User: Which surface of the target does the binder cover?

Reply: The target is a Clostridium methyltransferase, possibly just one domain of it. The 78-residue minibinder covers a largely hydrophobic helix face and a neighbouring strand, with charged residues around the rim. All structures and changes in binding here are computed, not measured.

User: These are the starting sequences.

Target: MNNREFFNSLAYKWDEMCHHDDKKIRKILQLSDIEKGSKILDIGTGTGILISYLLEKSPSKLVAVDISENMIEVAREKYKKENVEFVVSDIMNFNEGRYDYSATRCNVKSVA

Binder: MNLLIELVFARDEDGNDVEADVLARPNDDGTATVRVFADSERALRSRRMRREIDAALRVVERYARRRGLRIRVRYEVI

With the starting design as the running best, does binding go down after R25N/E52Y?

Reply: Yes, it is predicted to go down. Arg25, on the binder's second strand, hydrogen-bonds to the backbone of target Ser32, which the shorter Asn only grazes. Tyr52, on a binder helix, stays as peripheral as the Glu it replaces. The lost bond may matter, but neither substitution is tested alone.

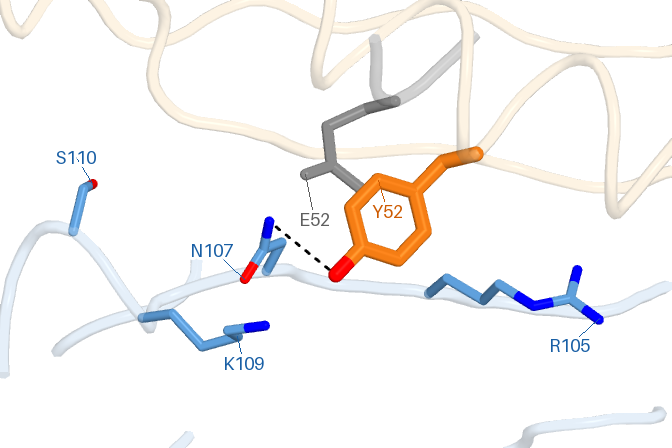
E52Y near target Arg105, Asn107, Lys109 and Ser110, with the old side chain gray, the new one orange and target residues blue. Dashes in these pictures mark polar contacts in a single prediction; the description keeps to bonds found in a majority of the models.

User: Suppose L23I is introduced. What happens to binding?

Reply: Predicted binding decreases. Leu23, on the binder's second strand, rests against target Ile28, Leu31 and Ser32. Ile branches closer to the backbone and loses Ser32, suggesting a poorer fit in this pose.

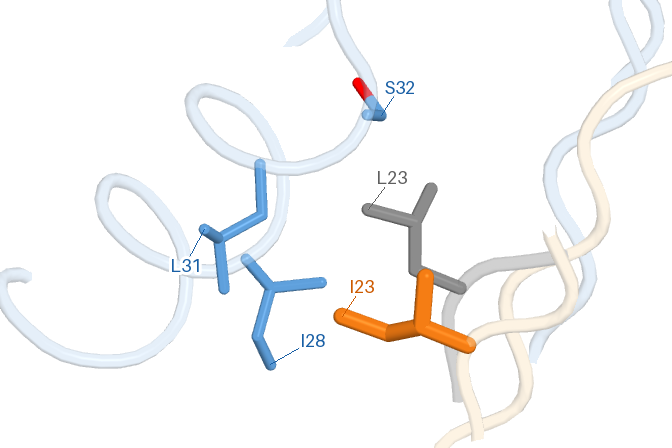
L23I beside target Ile28, Leu31 and Ser32.

User: Does the E6K/A10V candidate hold the target as well as before?

Reply: Yes, about as well in the prediction, though it is not kept. On the binder's first strand, Lys6 gives up Glu6's salt bridge to target Arg105, and Val10 only brushes target Asn107. The pose shifts and binder Glu19 pairs with target Lys24, which may compensate.

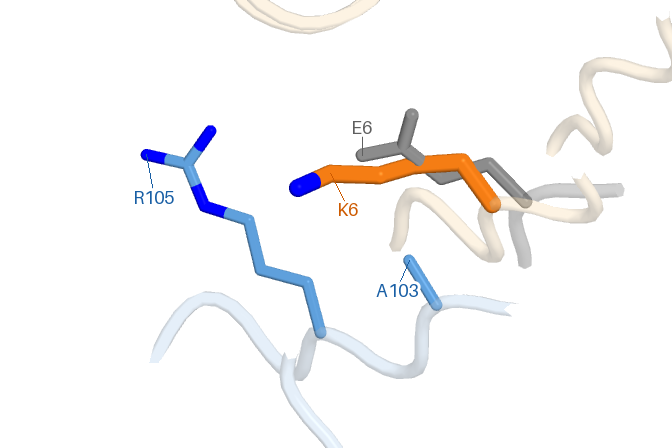
E6K near target Ala103 and Arg105.

User: Should I worry that L4A might wreck binding?

Reply: Yes, binding is predicted to worsen. Leu4, on the binder's first strand, lies against target Ser102. Ala hardly reaches it and the pose shifts, so the larger side chain probably helps seat the strand.

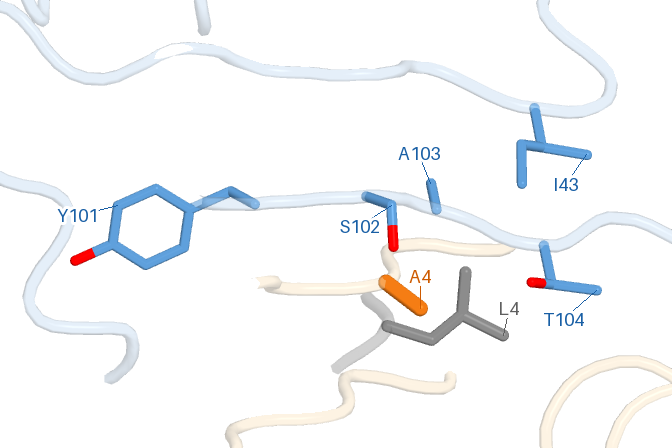
L4A near target Ile43 and Tyr101 to Thr104.

User: Will I5N let the binder engage the target more strongly?

Reply: No, less strongly, by prediction. Binder Ile5 sits against target Ser32. Asn5 instead touches target Ala103 and makes backbone hydrogen bonds with Ser102 and Thr104. A polar amide probably suits this spot beside the hydrophobic helix face poorly, despite those bonds.

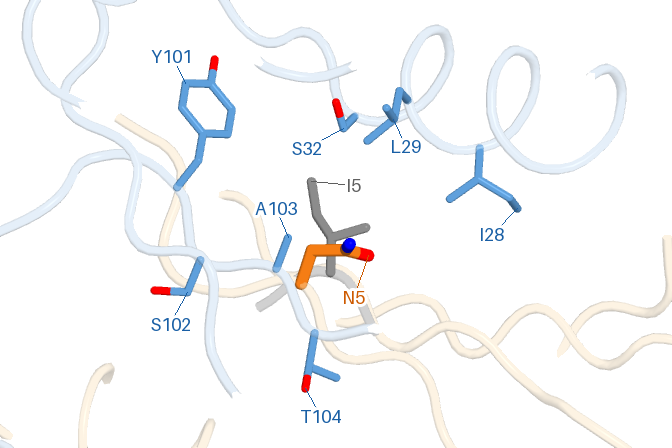
I5N among target Ile28, Leu29, Ser32 and Tyr101 to Thr104.

User: Does L3V/Y63R improve recognition of the target?

Reply: Yes, predicted recognition improves, and this becomes the running best. Binder Leu3 only skims target Tyr101, whereas Val3, a good strand former, packs against it and pairs with the backbone of Asp100 and Ser102. On the binder helix, Tyr63's contacts with target Ile43 and Ile91 give way to a salt bridge from Arg63 to target Glu96. The pose shifts, and either substitution could be responsible.

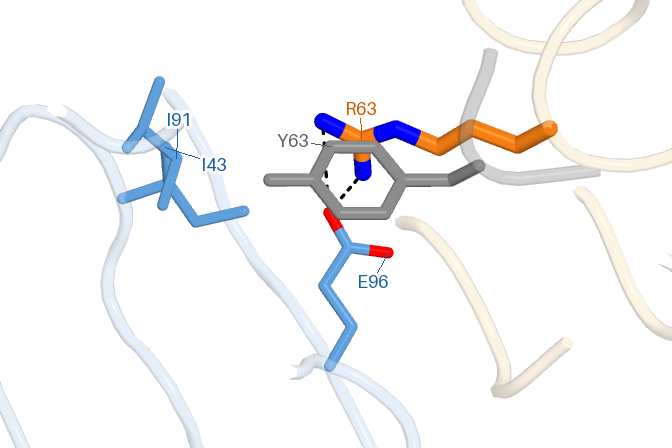
Y63R near target Ile43, Ile91 and Glu96.

User: Does binding go down after V3G/F9N?

Reply: Yes, the modelled binding drops. Binder Gly3 keeps the backbone bonds but has no side chain to lay against target Tyr101. Asn9 loses Phe9's packing on target Arg105 and its backbone bond to Asn107. Binder Leu7 also leaves target Ile25 and Ile28, suggesting a looser first strand.

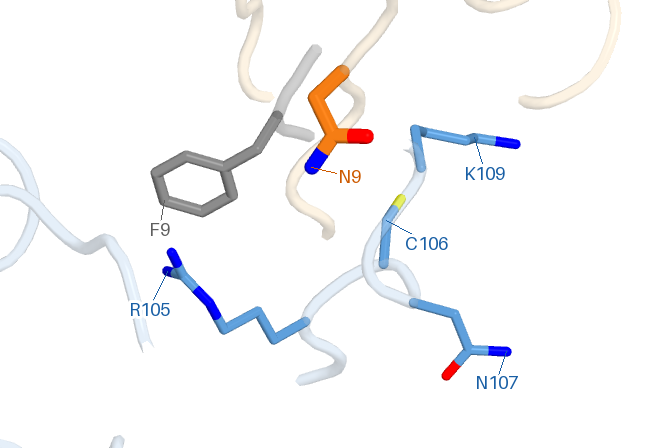
F9N near target Arg105, Cys106, Asn107 and Lys109.

User: What happens to binding with L23T/R63E?

Reply: Predicted binding decreases sharply, with no reliable placement of the binder from which to read contacts. Plausibly, Glu63 repels target Glu96, Arg63's former partner, while Thr23 offers less hydrophobic surface than the Leu touching target Ser32.

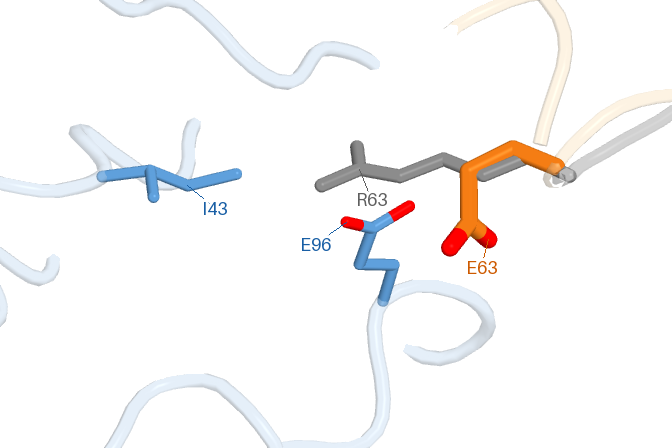
R63E laid onto the earlier design's pose, near target Ile43 and Glu96.

User: Does the N2P/L7F candidate hold on as well as before?

Reply: Yes, and even better in the prediction, so it becomes the running best. In the binder's opening loop, Pro2 trades Asn2's hydrogen bonds for packing against target Glu96, Asp100, Tyr101 and Ser102. Binder Phe7 keeps Leu7's contacts with target Ile25, Ile28 and Leu50, and adds Arg105. A stiffer loop and a better-filled hydrophobic patch could each outweigh the lost bonds.

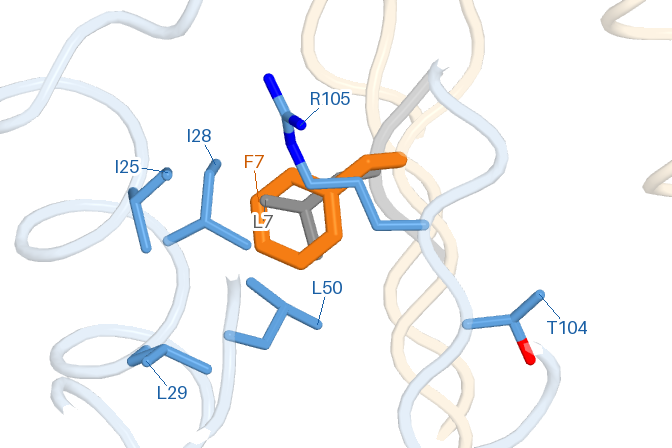
L7F among target Ile25, Ile28, Leu29, Leu50, Thr104 and Arg105.

User: Should I worry about F9E/R67Y?

Reply: Yes, binding is expected to worsen. Binder Glu9 replaces Phe9's packing on target Arg105 and Cys106 with salt bridges to Arg105 and Lys109. Position 67, on the binder helix, hardly meets the target either way. The charge pairs may not repay the loss of the ring, though Tyr67 could contribute.

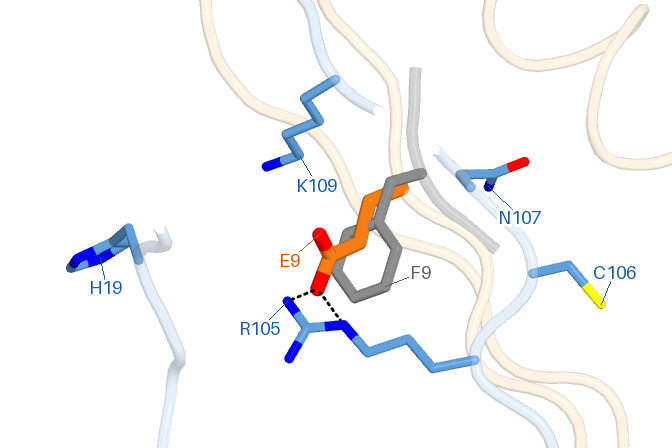
F9E near target His19, Arg105, Cys106, Asn107 and Lys109.

User: Will P2M/L23M make the binder engage more strongly?

Reply: No, far less strongly, according to the prediction. Binder Met2 gains target Tyr99 but loses Pro2's contacts with Glu96 and Tyr101. Met23 touches target Leu31 and Ser32, as Leu does. Binder Ile5 also leaves target Leu29 and Ala103, so the more flexible side chains may unsettle nearby packing.

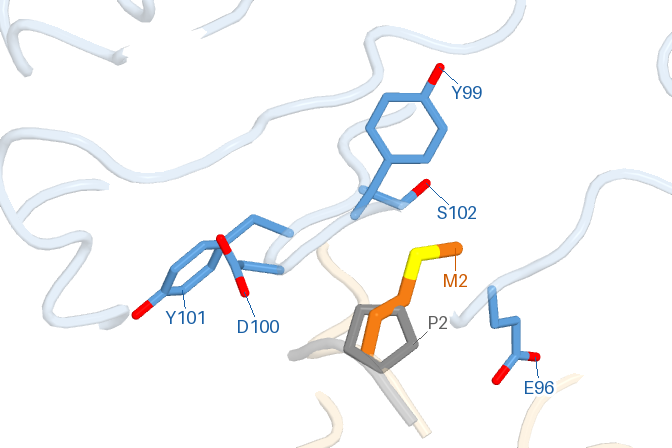
P2M near target Glu96 and Tyr99 to Ser102.

User: Does F37Y/D39E improve recognition?

Reply: No, predicted recognition is about the same, and neither substitution is kept. On the binder's third strand, Tyr37 covers target Ile28 and Leu31 just as Phe does. In the adjoining loop, Glu39 forms a salt bridge with target Lys24, which Asp39 only grazes here, without evident benefit.

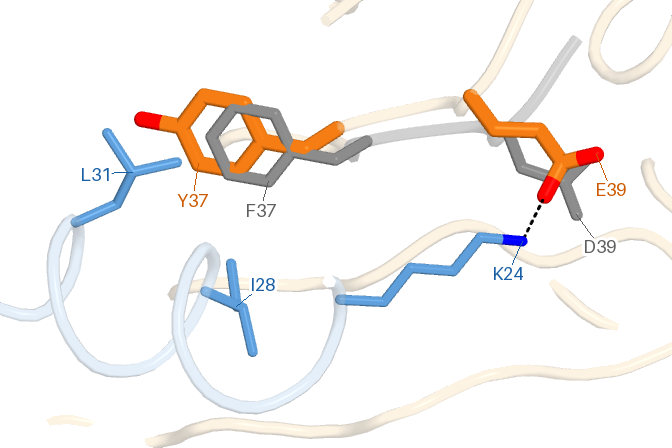
F37Y/D39E beside target Lys24, Ile28 and Leu31.

User: Does binding go down after V3L/I5R?

Reply: Yes, it is predicted to fall steeply, and no dependable pose emerges. In the running best, binder Val3 and Ile5 pair with the target strand, and Ile5 packs against target Leu29, Ser32 and Ala103. A long, charged Arg probably fits that space badly, and undoing L3V may add to the cost.

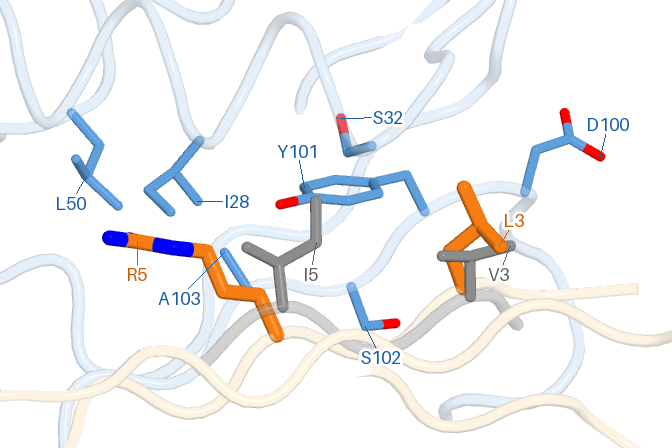
V3L/I5R near target Ile28, Ser32, Leu50 and Asp100 to Ala103.

User: Suppose V3M/F7Q is introduced. What happens?

Reply: Predicted binding decreases greatly. Binder Met3 still touches target Tyr101 but loses the backbone bond to Asp100. Gln7 hydrogen-bonds to target Arg105 while abandoning Phe7's contacts with Ile25, Ile28 and Leu50. Uncovering that hydrophobic patch is a likely cost, though Met3 may share the blame.

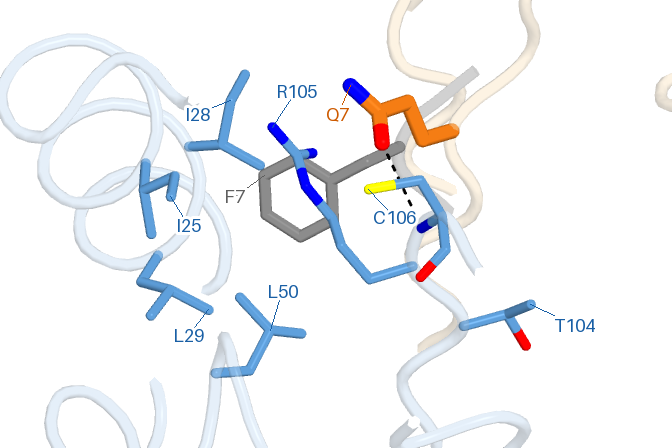
F7Q among target Ile25, Ile28, Leu29, Leu50 and Thr104 to Cys106.

User: With L23I on the present running best, does the binder hold on as well?

Reply: Yes, and better still by prediction, making this the running best. Binder Leu23 now touches only target Leu31 and Ser32, and Ile keeps both while adding Ile28. The same substitution hurts the starting design, so its value apparently depends on the pose: each time, the side chain that spans this stretch of helix is favored.

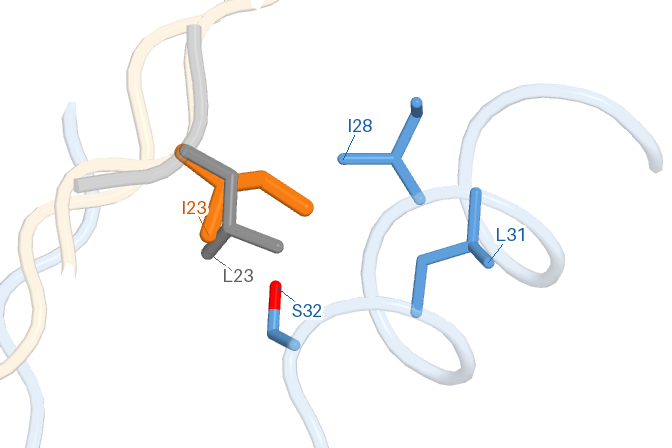
L23I against target Ile28, Leu31 and Ser32.

User: Should I worry that V3T/D21E might wreck binding?

Reply: Yes, binding is predicted to worsen greatly. Binder Thr3 keeps Val3's contacts, though it is more polar. On the binder's second strand, Glu21 swaps Asp21's salt bridge to target Lys24 for hydrogen bonds with Ser32. Binder Ile5, Phe7 and Ile23 each lose some packing on the target helix, which may explain the drop.

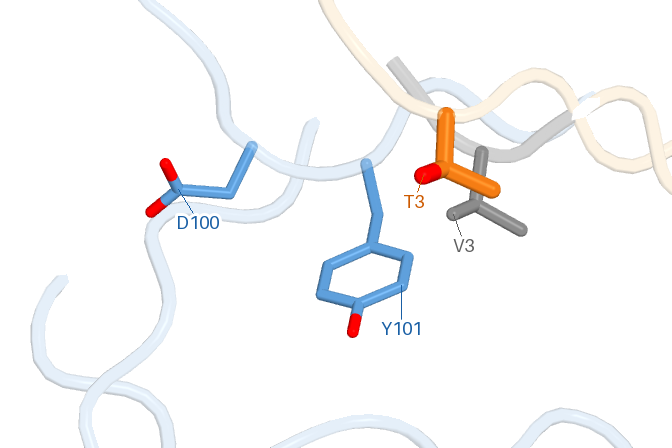
V3T beside target Asp100 and Tyr101.

User: Will I5L/I23T let the binder engage more strongly?

Reply: No, much less strongly in the model. Binder Leu5 keeps the backbone pairing and its contact with target Ala103, but loses Ile5's reach to Leu29, Ser32 and Ile34. The smaller, polar Thr23 makes no lasting contact. Both substitutions withdraw packing from the target helix region, the probable cause.

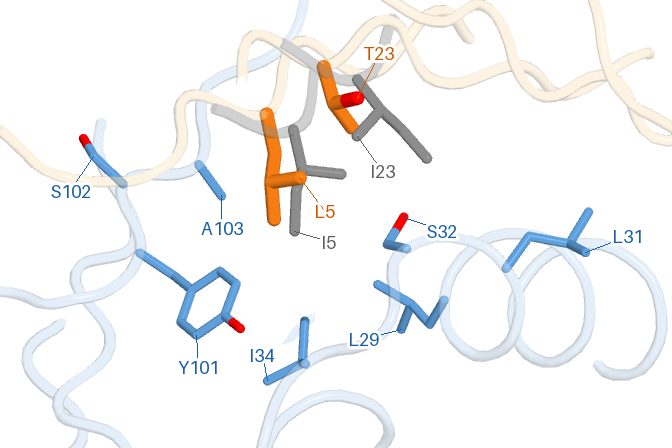
I5L/I23T near target Leu29, Leu31, Ser32, Ile34 and Tyr101 to Ala103.

User: Does D39E/I78L improve recognition?

Reply: No, computed recognition is essentially unaffected, and the running best stands. Binder Asp39 now has a salt bridge to target Lys24, which Glu preserves. At the binder's tail, Leu78 rests on target Lys27, which Ile only brushes. These rim positions seem to tolerate conservative changes.

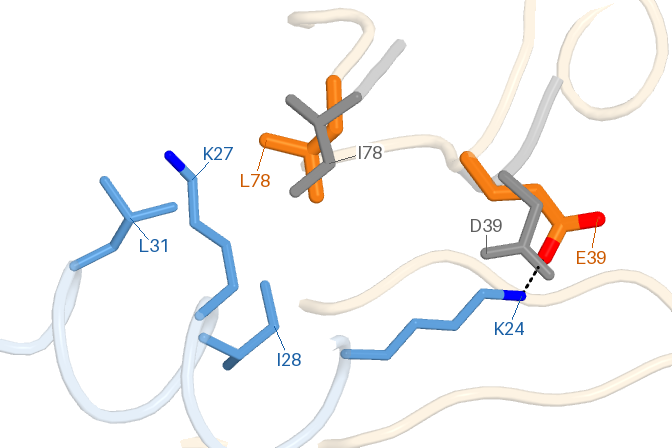
D39E/I78L near target Lys24, Lys27, Ile28 and Leu31.

User: Does binding go down after P2F/I5V?

Reply: Yes, it is predicted to go down a long way. Binder Phe2 only skims target Asp100, losing Pro2's snug packing. The shorter Val5 keeps the backbone bonds and touches target Tyr101, but lets go of Leu29, Ser32, Ile34 and Ala103. Either loss could matter.

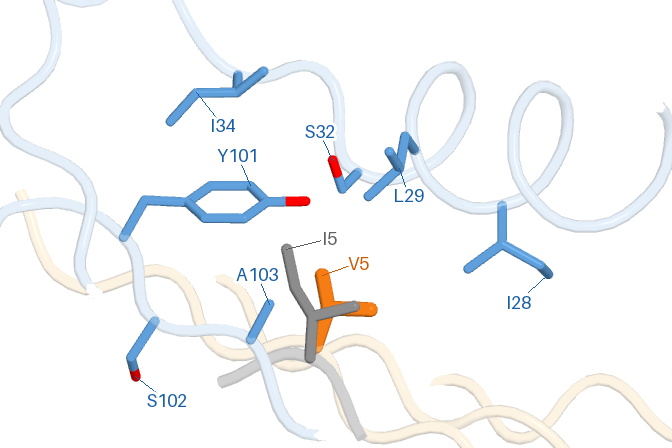
I5V among target Ile28, Leu29, Ser32, Ile34 and Tyr101 to Ala103.

User: Which design is best overall?

Reply: The one carrying N2P/L3V/L7F/L23I/Y63R. It is predicted to bind far better than the starting design, and its interface is modelled with confidence.

Final binder: MPVLIEFVFARDEDGNDVEADVIARPNDDGTATVRVFADSERALRSRRMRREIDAALRVVERRARRRGLRIRVRYEVI

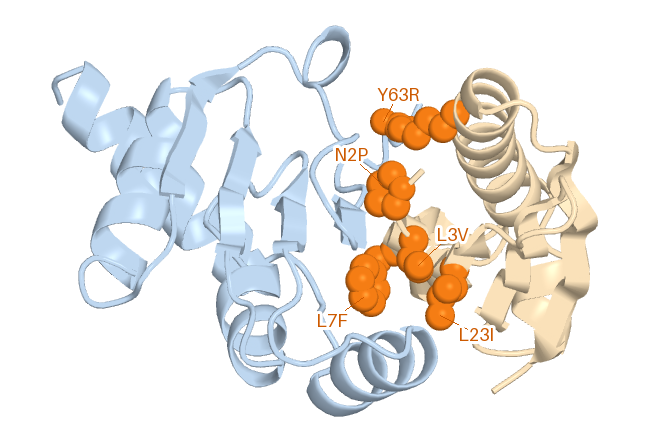
The final complex, with the target pale blue, the binder pale orange and side chains that differ from the start as orange spheres.

User: What does this target want from a binder?

Reply: The predictions favor a binder strand that pairs with the target backbone from Asp100 to Cys106 while laying hydrophobic side chains against the target. On the binder, that means a compact Pro2 leading in, Val3 against target Tyr101, Ile5 reaching target Leu29 and Ile34, and Phe7 over target Ile25, Ile28 and Leu50. Bulk at binder position 4 and a ring at 9 also appear useful.

Binder Ile23, in this pose, and an aromatic residue at 37 cover target Ile28 and Leu31. Around the rim, the favored design sets Arg63 against target Glu96, Arg25 against the backbone of target Ser32, and Asp21 and Asp39 against target Lys24.

The predictions disfavor candidates with polar or charged side chains at binder positions 3, 5, 7, 9 or 23, a reshaped Ile5, a large residue at 2, or an acid facing target Glu96. Most of that evidence comes from paired substitutions, so individual effects are uncertain. Across these candidates, new hydrogen bonds and salt bridges seldom make up for lost hydrophobic packing.